Recognition of a stationary phase growth adaptation protein by a minibinder

The target was a stationary phase growth adaptation protein from Gammaproteobacteria, or possibly one domain of it.

Target sequence: MTKFHVDSIKEWEPFEHDGVIYDLGHLTCHEVEFKGDRYEYKFVVTYGLHCFTKDDSGTNIPYRYEDGRHGQLVCLERYEASKQLKGIIEKLDAATIYHTEGERFFTMSVLNSATGLLEPYKVCLAFYREHRLLRIHVTSAYFARTGEGSPDTPINKKGSSVFKVAMETQQKPKGQCPKEVRNRPKPKK

Starting binder, 91 residues: MDFSGLTLEEFLEKGIEAVKYVEDLEEAKELLEELKEEAKKFDDEEFVKEFTEMIDDILEDFEKYDEDDEEIMDSLNFFIIYMRIVKVKQR

Backbone model:
Amino acid sequence: MTKFHVDSIKEWEPFEHDGVIYDLGHLTCHEVEFKGDRYEYKFVVTYGLHCFTKDDSGTNIPYRYEDGRHGQLVCLERYEASKQLKGIIEKLDAATIYHTEGERFFTMSVLNSATGLLEPYKVCLAFYREHRLLRIHVTSAYFARTGEGSPDTPINKKGSSVFKVAMETQQKPKGQCPKEVRNRPKPKK
Amino acid sequence: MDFSGLTLEEFLEKGIEAVKYVEDLEEAKELLEELKEEAKKFDDEEFVKEFTEMIDDILEDFEKYDEDDEEIMDSLNFFIIYMRIVKVKQR
Repeated sequence: MTKFHVDSIKEWEPFEHDGVIYDLGHLTCHEVEFKGDRYEYKFVVTYGLHCFTKDDSGTNIPYRYEDGRHGQLVCLERYEASKQLKGIIEKLDAATIYHTEGERFFTMSVLNSATGLLEPYKVCLAFYREHRLLRIHVTSAYFARTGEGSPDTPINKKGSSVFKVAMETQQKPKGQCPKEVRNRPKPKK
Repeated sequence: MDFSGLTLEEFLEKGIEAVKYVEDLEEAKELLEELKEEAKKFDDEEFVKEFTEMIDDILEDFEKYDEDDEEIMDSLNFFIIYMRIVKVKQR
């Protein structure tokens, strides 16, 4: 007899650091719609844990979040940059999207960092179809510096428009949920 | 389950909590059928149409994947996300 564990994407509670309360409401799920000359595509958007956390490097603050699969410590730089994510996703129709493998993609933006410089900001995405809706899951987002994140090589250096990615996603069968969305316990031995 | 007297936002909040804690396929089916019938009591025709059609799509998938707990849980997790989207639209 197997019991279900259904909730893998959470509404994140605020955290406190040095007497300041930090809200995570900007990472609440939402819709986005892209209207082209012939086609309109609507996506349901969710944001994963790594949009505001990373592996402990000694500079994280000691506040831990979990998505049911594993836990990570808050990275304030990622947290602050993540406030731009909804705007970036809403403007994907003006961005270039690079396919890496399977249902994994990324786009690049440019944001002001804490150093006061404009720096490339990498947004890692999964595009897939679920029931009658198209999905975007933002798996991670961070400033693309030497040694930060995994070096993913795109299949095609020119990339694609969101309209091409949407059309291809819509034609696929039910997609593969990202592993962090599918975080369910295995039967115990 | 008692959904009487709830605003749409409260209905969705209670529905999300209920779906989170279903323990098996039969409980999930019973809950989704109940949510579908309760949703029809709201005056928002567009909501009622979309919400009930989404439930029907999920129940149809349950017929297709009745021996695959992972696929069933994927659909339920998606339904939680869907309800959160509808709730956010209510502000």

The site on the target combined an N-terminal loop (K3 to I9), a surface formed largely by strands (around E31, V44, T46 and L133), a loop bearing H131 and R132, and a basic C-terminal stretch (K174, R182, R184). All structures were modeled, so every binding effect is a prediction rather than a measurement. Each variant was made from the baseline, the best design up to that point. Below, residues belong to the binder unless assigned to the target.

1. Carrying E23A and E70L, the modeled complex appeared about as stable as the baseline, which was retained. Loop residue 23 gave up a salt bridge to target K3 and a backbone hydrogen bond to target F4. In helix 4, L70 lay against target R182 where glutamate had paired with its charge. Neither salt bridge seemed essential.

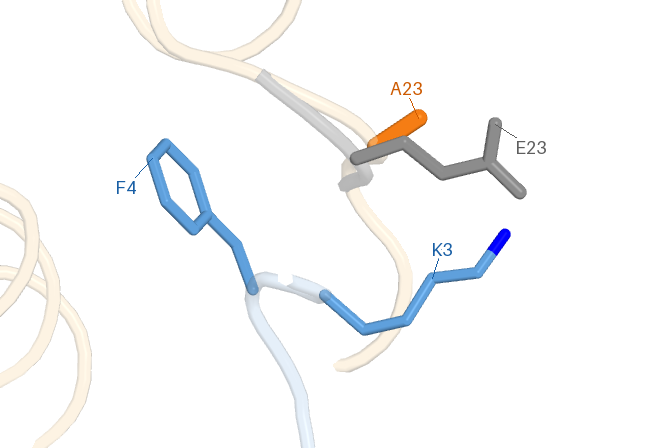
E23A beside target K3 and F4, with the old side chain gray, the new one orange and target residues blue. The close-ups each come from a single predicted structure, whose polar contacts are dashed; the description keeps to bonds found in a majority of the models.

2. The next variant combined T7N, D24N, M54Y and M73K. Relative to the baseline, predicted affinity was greatly lowered, and no reliable binding arrangement emerged. M54 had rested on target R132 and L133, and M73 on target F4, H5 and R184, while the other two positions made little or no contact. Lysine near that arginine may have been repelled, although no swap was isolated.

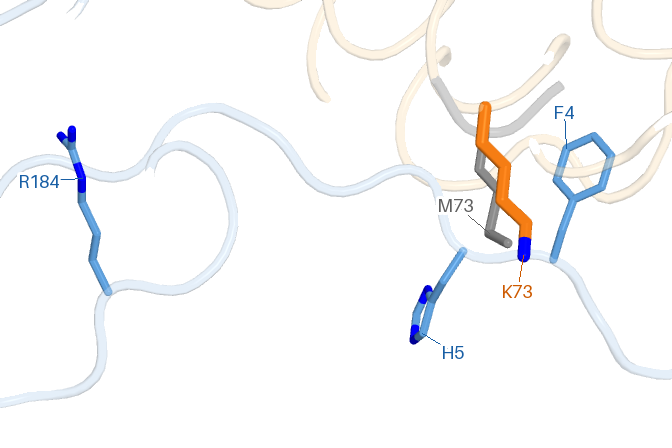
M73K with target F4, H5 and R184.

3. When M73Q and I81L were introduced into helix 4, predicted binding improved, and the variant became the baseline. Glutamine preserved the contact with target F4 and added a hydrogen bond to the backbone of target H5. Leucine, branching farther from the main chain than isoleucine, reached target C29 and R135 as well as I9 and T46. Either gain could have outweighed the contacts lost elsewhere.

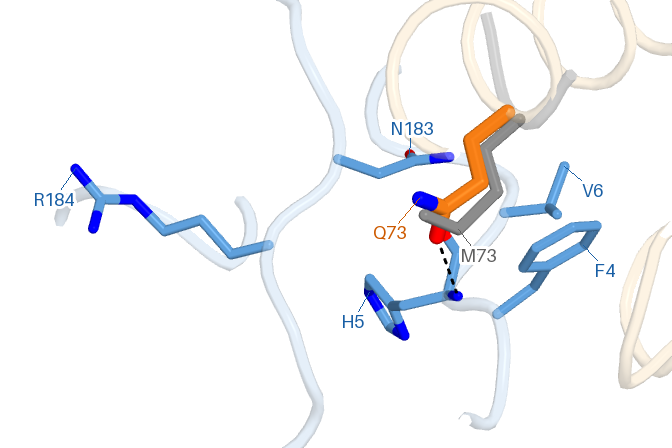
M73Q among target F4, H5, V6, N183 and R184.

4. With E27D and E67Y in the binder, affinity was expected to rise, and both swaps were carried forward. Position 27 in helix 2 had no lasting target contact before or after. Loop residue E67 had none either, but tyrosine settled against target H131 and K174. An aromatic ring suits both a histidine ring and the hydrocarbon stem of lysine, making this swap the likelier contributor.

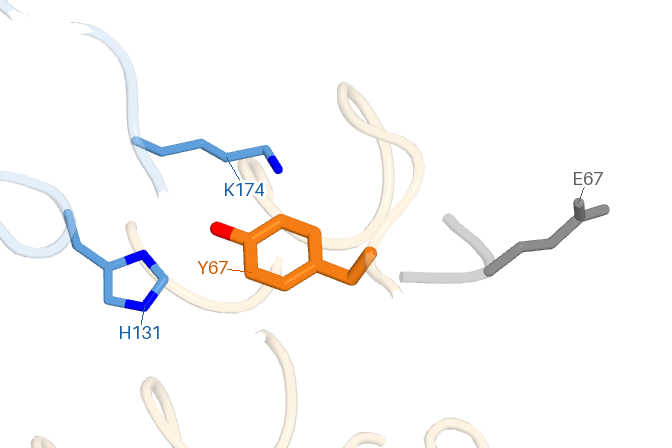
E67Y near target H131 and K174, with the old binder superimposed on the new pose.

5. For V19I and L76V, the model indicated severely impaired binding. Position 19 in helix 1 only grazed target V6 in either form. L76 in helix 4 had covered target F4 and V6, whereas the shorter valine lost the former and scarcely reached the latter. Poorer hydrophobic coverage was a plausible cause, perhaps compounded by valine's weaker preference for helices.

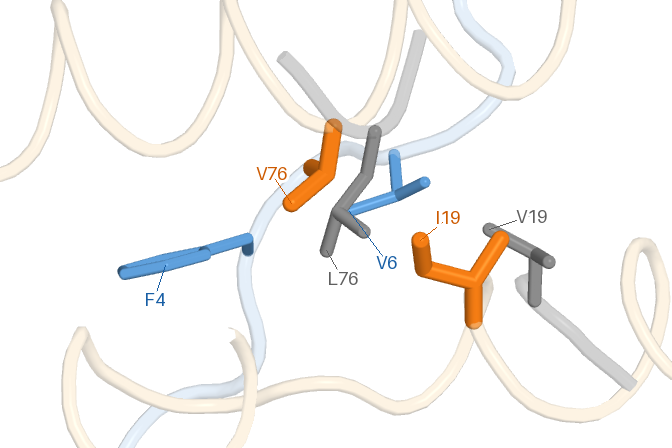
L76V and V19I beside target F4 and V6.

6. Carrying V19L and I85K, the complex was predicted to be far less stable than the baseline, and the binder could not be placed with confidence. V19 had been marginal to the interface, but I85 in helix 4 had nestled against target C29, H30, E31 and V44. The cost of partly burying a lysine may have exceeded any attraction to that glutamate.

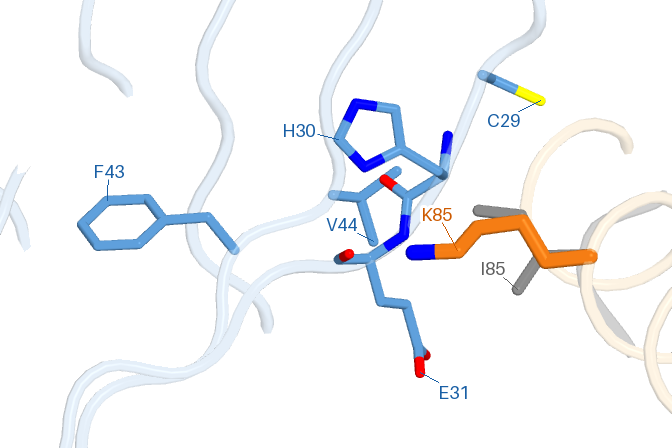
I85K near target C29, H30, E31, F43 and V44, with the variant superimposed on the earlier pose.

7. Another variant paired I58L with Q73K. Its computed affinity fell far below that of the baseline, with no dependable bound geometry. I58 in helix 3 had touched target H131, while Q73 had met target F4, R184 and the H5 backbone. Lysine at 73 had again accompanied a large loss, consistent with charge repulsion, although I58L could also have contributed.

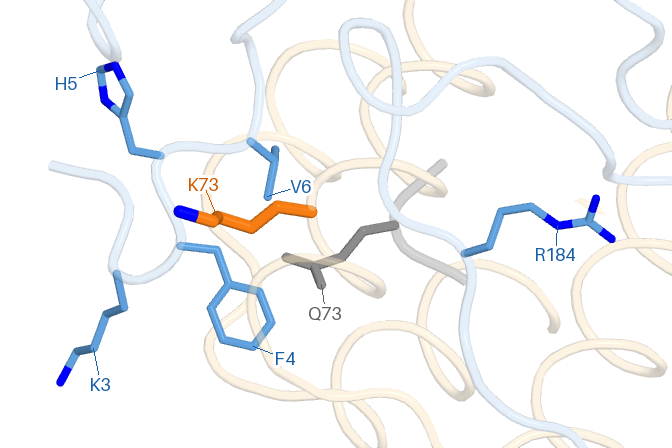
Q73K with target K3, F4, H5, V6 and R184.

8. When V22F and L81R were introduced, modeled binding was greatly weakened and the binder's position became uncertain. Loop residue V22 had adjoined target F4, and L81 had sat among target C29, V44, T46 and R135. Arginine would bring positive charge to a largely uncharged patch already bordered by an arginine, a probable mismatch. The bulk of F22 may have added strain.

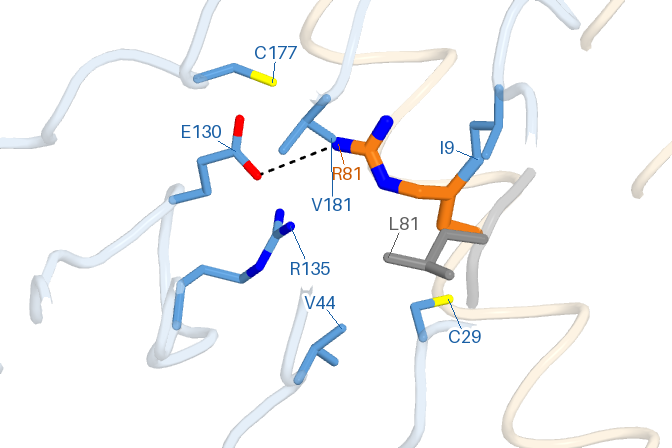
L81R amid target residues including I9, C29, V44 and R135.

9. With K20S and D24A in the binder, affinity was expected to fall steeply, and no convincing complex was obtained. K20 in helix 1 had formed a salt bridge with target D7, which a short, neutral serine could not reproduce. D24 had merely brushed target F4. Loss of the charge pair offered one explanation, though effects on the binder's own fold could not be excluded.

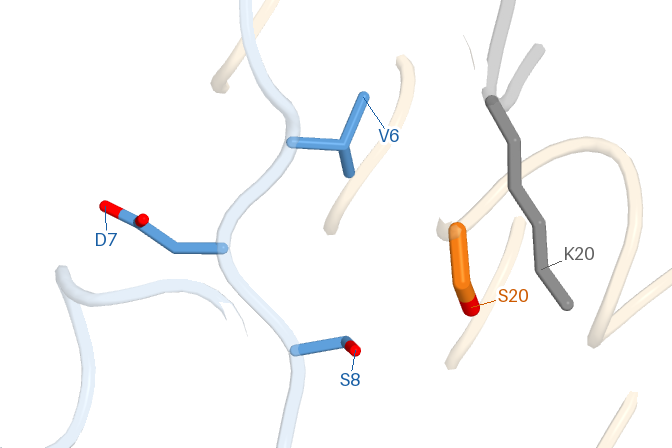
K20S beside target V6, D7 and S8.

10. For N77Y and I80L, the model indicated essentially unaltered binding, and the baseline stood. In helix 4, tyrosine forfeited asparagine's hydrogen bonds to the target backbone at D7 and S8, and position 80 lost contact with target V6 and D7. The binder shifted, however, bringing F78 against target I9 and V44 and letting Y82 hydrogen-bond to target E31. These gains may have balanced the losses.

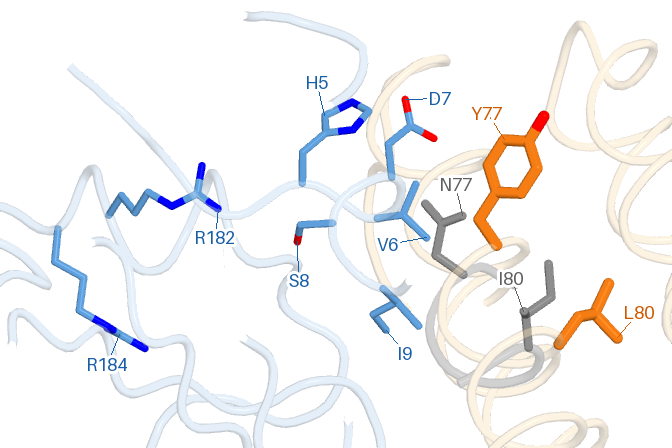
N77Y and I80L with target H5 to I9, R182 and R184.

11. Carrying D57W and I80N, the modeled complex appeared less stable than the baseline. Tryptophan in helix 3 still leaned on target R132 but lacked aspartate's hydrogen bond to its backbone. N80 lost target D7 and presented a polar amide to the nonpolar target V6. Either change might have been costly, and new salt bridges from E60 to target R132 and from D69 to target K3 did not compensate.

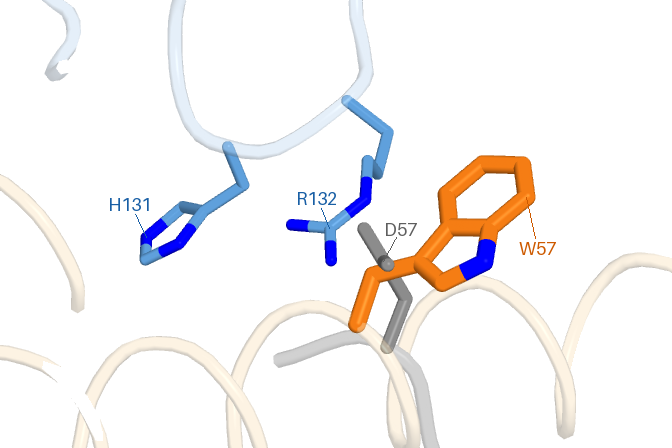
D57W next to target H131 and R132.

12. A further variant bore D69N and Q73W, and its predicted affinity was lower than the baseline's. Position 69 in helix 4 released target F4. Tryptophan contacted target K3, F4 and P185 but surrendered the hydrogen bond to the target H5 backbone. The binder also moved, gaining contacts at the target's extreme N terminus while D57 left target R132, possibly to accommodate the large ring.

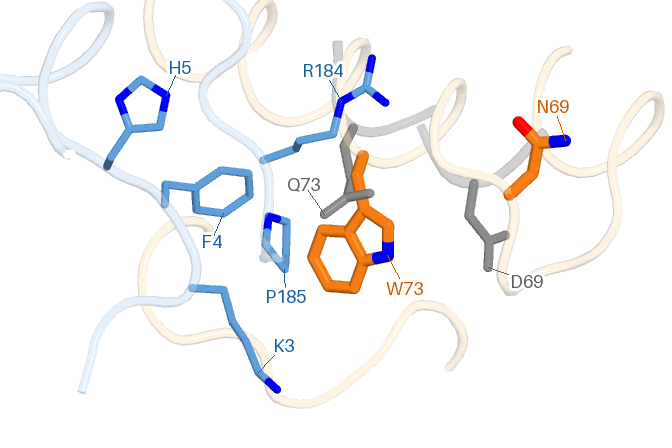
Q73W and D69N among target K3, F4, H5, R184 and P185.

13. When D69L and I80V were introduced, computed binding was weakened. Neither new side chain engaged the target consistently, whereas D69 had touched target F4 and I80 had reached target V6 and D7. The hydrogen bonds from D57 and Q73 to the target backbone also disappeared. Valine may have been too short, and greater hydrophobicity at 69 did not secure contact with the target's phenyl ring.

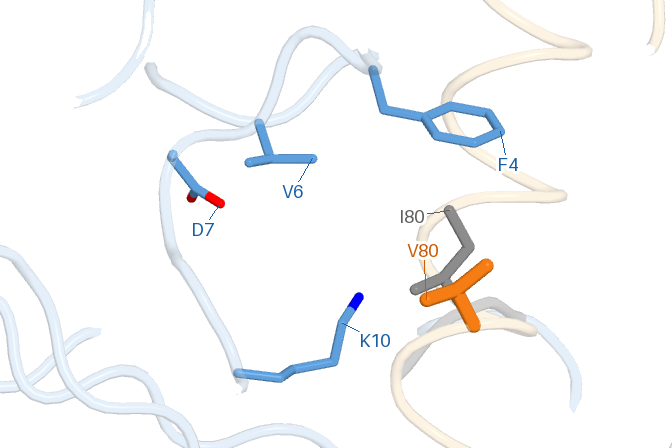
I80V with target F4, V6, D7 and K10.

14. With L8K, D24N, M54F and E63D in the binder, affinity was expected to rise, and this variant became the baseline. Positions 8 and 63 made no sustained target contact, and 24 still only skimmed target F4. In helix 3, F54 met target L133 alone, where methionine had also touched target R132, and F78 gained target V44. A rigid ring against leucine may have helped, but other contacts were lost and the gain had no clear explanation.

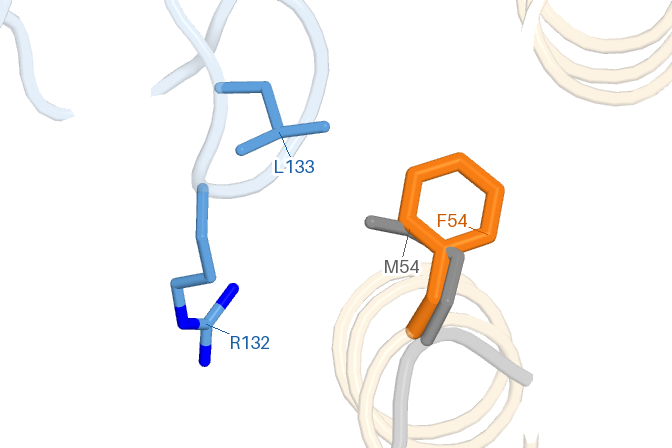
M54F beside target R132 and L133.

15. For D66E and I80L, the model indicated strongly impaired binding. Loop position 66 kept its backbone hydrogen bond with target K174, while position 80 exchanged the nonpolar target V6 for the polar target S8. This modest rearrangement did not account for so large a loss, particularly as I80L had been tolerated alongside N77Y.

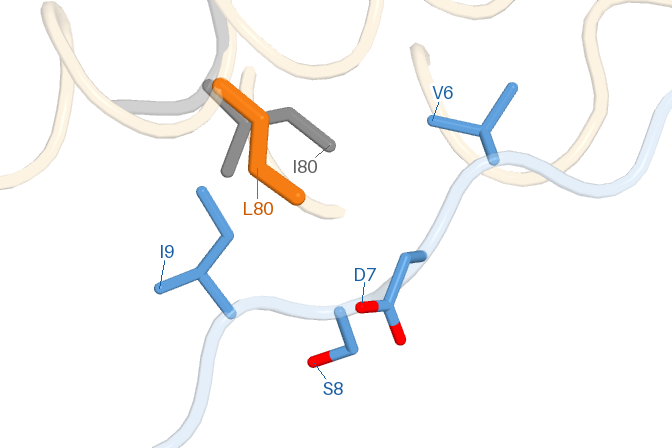
I80L with target V6, D7, S8 and I9.

16. Carrying I80L and L81D, the complex was predicted to be much less stable than the baseline, and its geometry was unresolved. I80 had contacted target V6, and L81 had fitted against target I9, C29, V44 and T46. Aspartate would cover less of this surface and pay heavily to shed its water, although the accompanying I80L prevented a firm attribution.

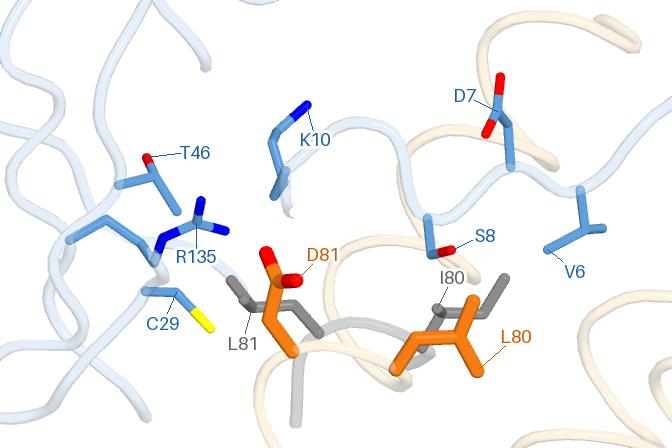
L81D and I80L among target residues including V6, S8, C29, T46 and R135.

17. The next pairing was D66L with L81Q. Relative to the baseline, predicted affinity was sharply lowered, again without a trustworthy placement. D66 had made a backbone hydrogen bond with target K174, which leucine might in principle have kept. Glutamine at 81 was the stronger suspect, suggesting that even an uncharged polar group suited the patch around target C29 and V44 poorly.

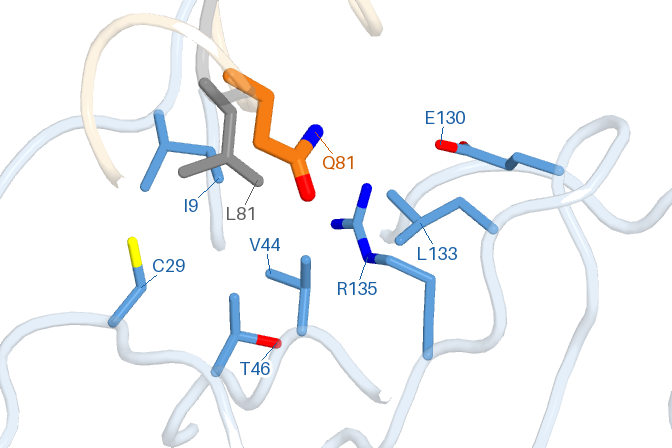
L81Q amid target residues including I9, C29, V44 and T46.

18. When D57N and R84K were introduced, predicted binding improved, and both swaps were kept. N57 stayed against target R132, with a backbone hydrogen bond replacing the salt bridge. K84 in helix 4 lost arginine's hydrogen bond to the target I9 backbone and hardly touched that residue. Elsewhere V19, V22 and E23 gained contacts with target V6, F4 and K3, respectively, so the benefit may have come indirectly from better seating of the target's N-terminal loop.

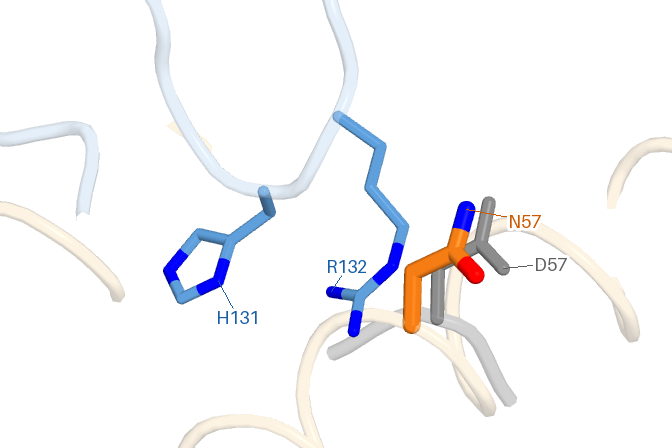
D57N next to target H131 and R132.

Variant 18 was the best design overall, predicted to bind far better than the starting binder. It carried L8K, D24N, E27D, M54F, D57N, E63D, E67Y, M73Q, I81L and R84K.

Final sequence: MDFSGLTKEEFLEKGIEAVKYVENLEDAKELLEELKEEAKKFDDEEFVKEFTEFIDNILEDFDKYDYDDEEIQDSLNFFILYMKIVKVKQR

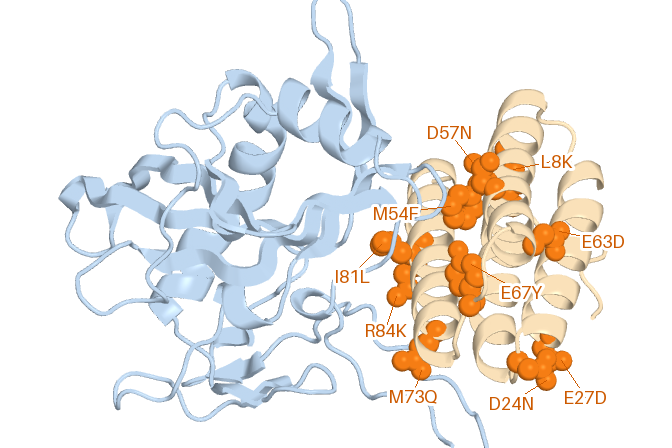
The whole final complex, with the target pale blue, the binder pale orange and side chains that differ from the start as orange spheres.

Because swaps always came in groups, preferences at single positions remained inferences. The predictions favored a nonpolar face on helix 4, with I72, L76 and I80 covering target F4 and V6, F78 against target L133, and L81 and I85 on the patch around target C29 and V44. Beside this face they favored neutral amides, Q73 and N57, making hydrogen bonds at target H5 and R132, and aromatic rings, Y67 against target H131 and K174 and, less certainly, F54 against target L133. Acidic E60, D61, D69, E70, E71 and D74 complemented the target's basic loops in the final model, although some salt bridges appeared dispensable.

The predictions disfavored designs with charged or polar residues at 81, lysine at 73 or 85, tryptophan at 73, or smaller side chains at 76 and 80, as well as those that replaced K20 or D69. Overall, they favored close hydrophobic fit at the center of the site, with backbone hydrogen bonds and complementary charge around it.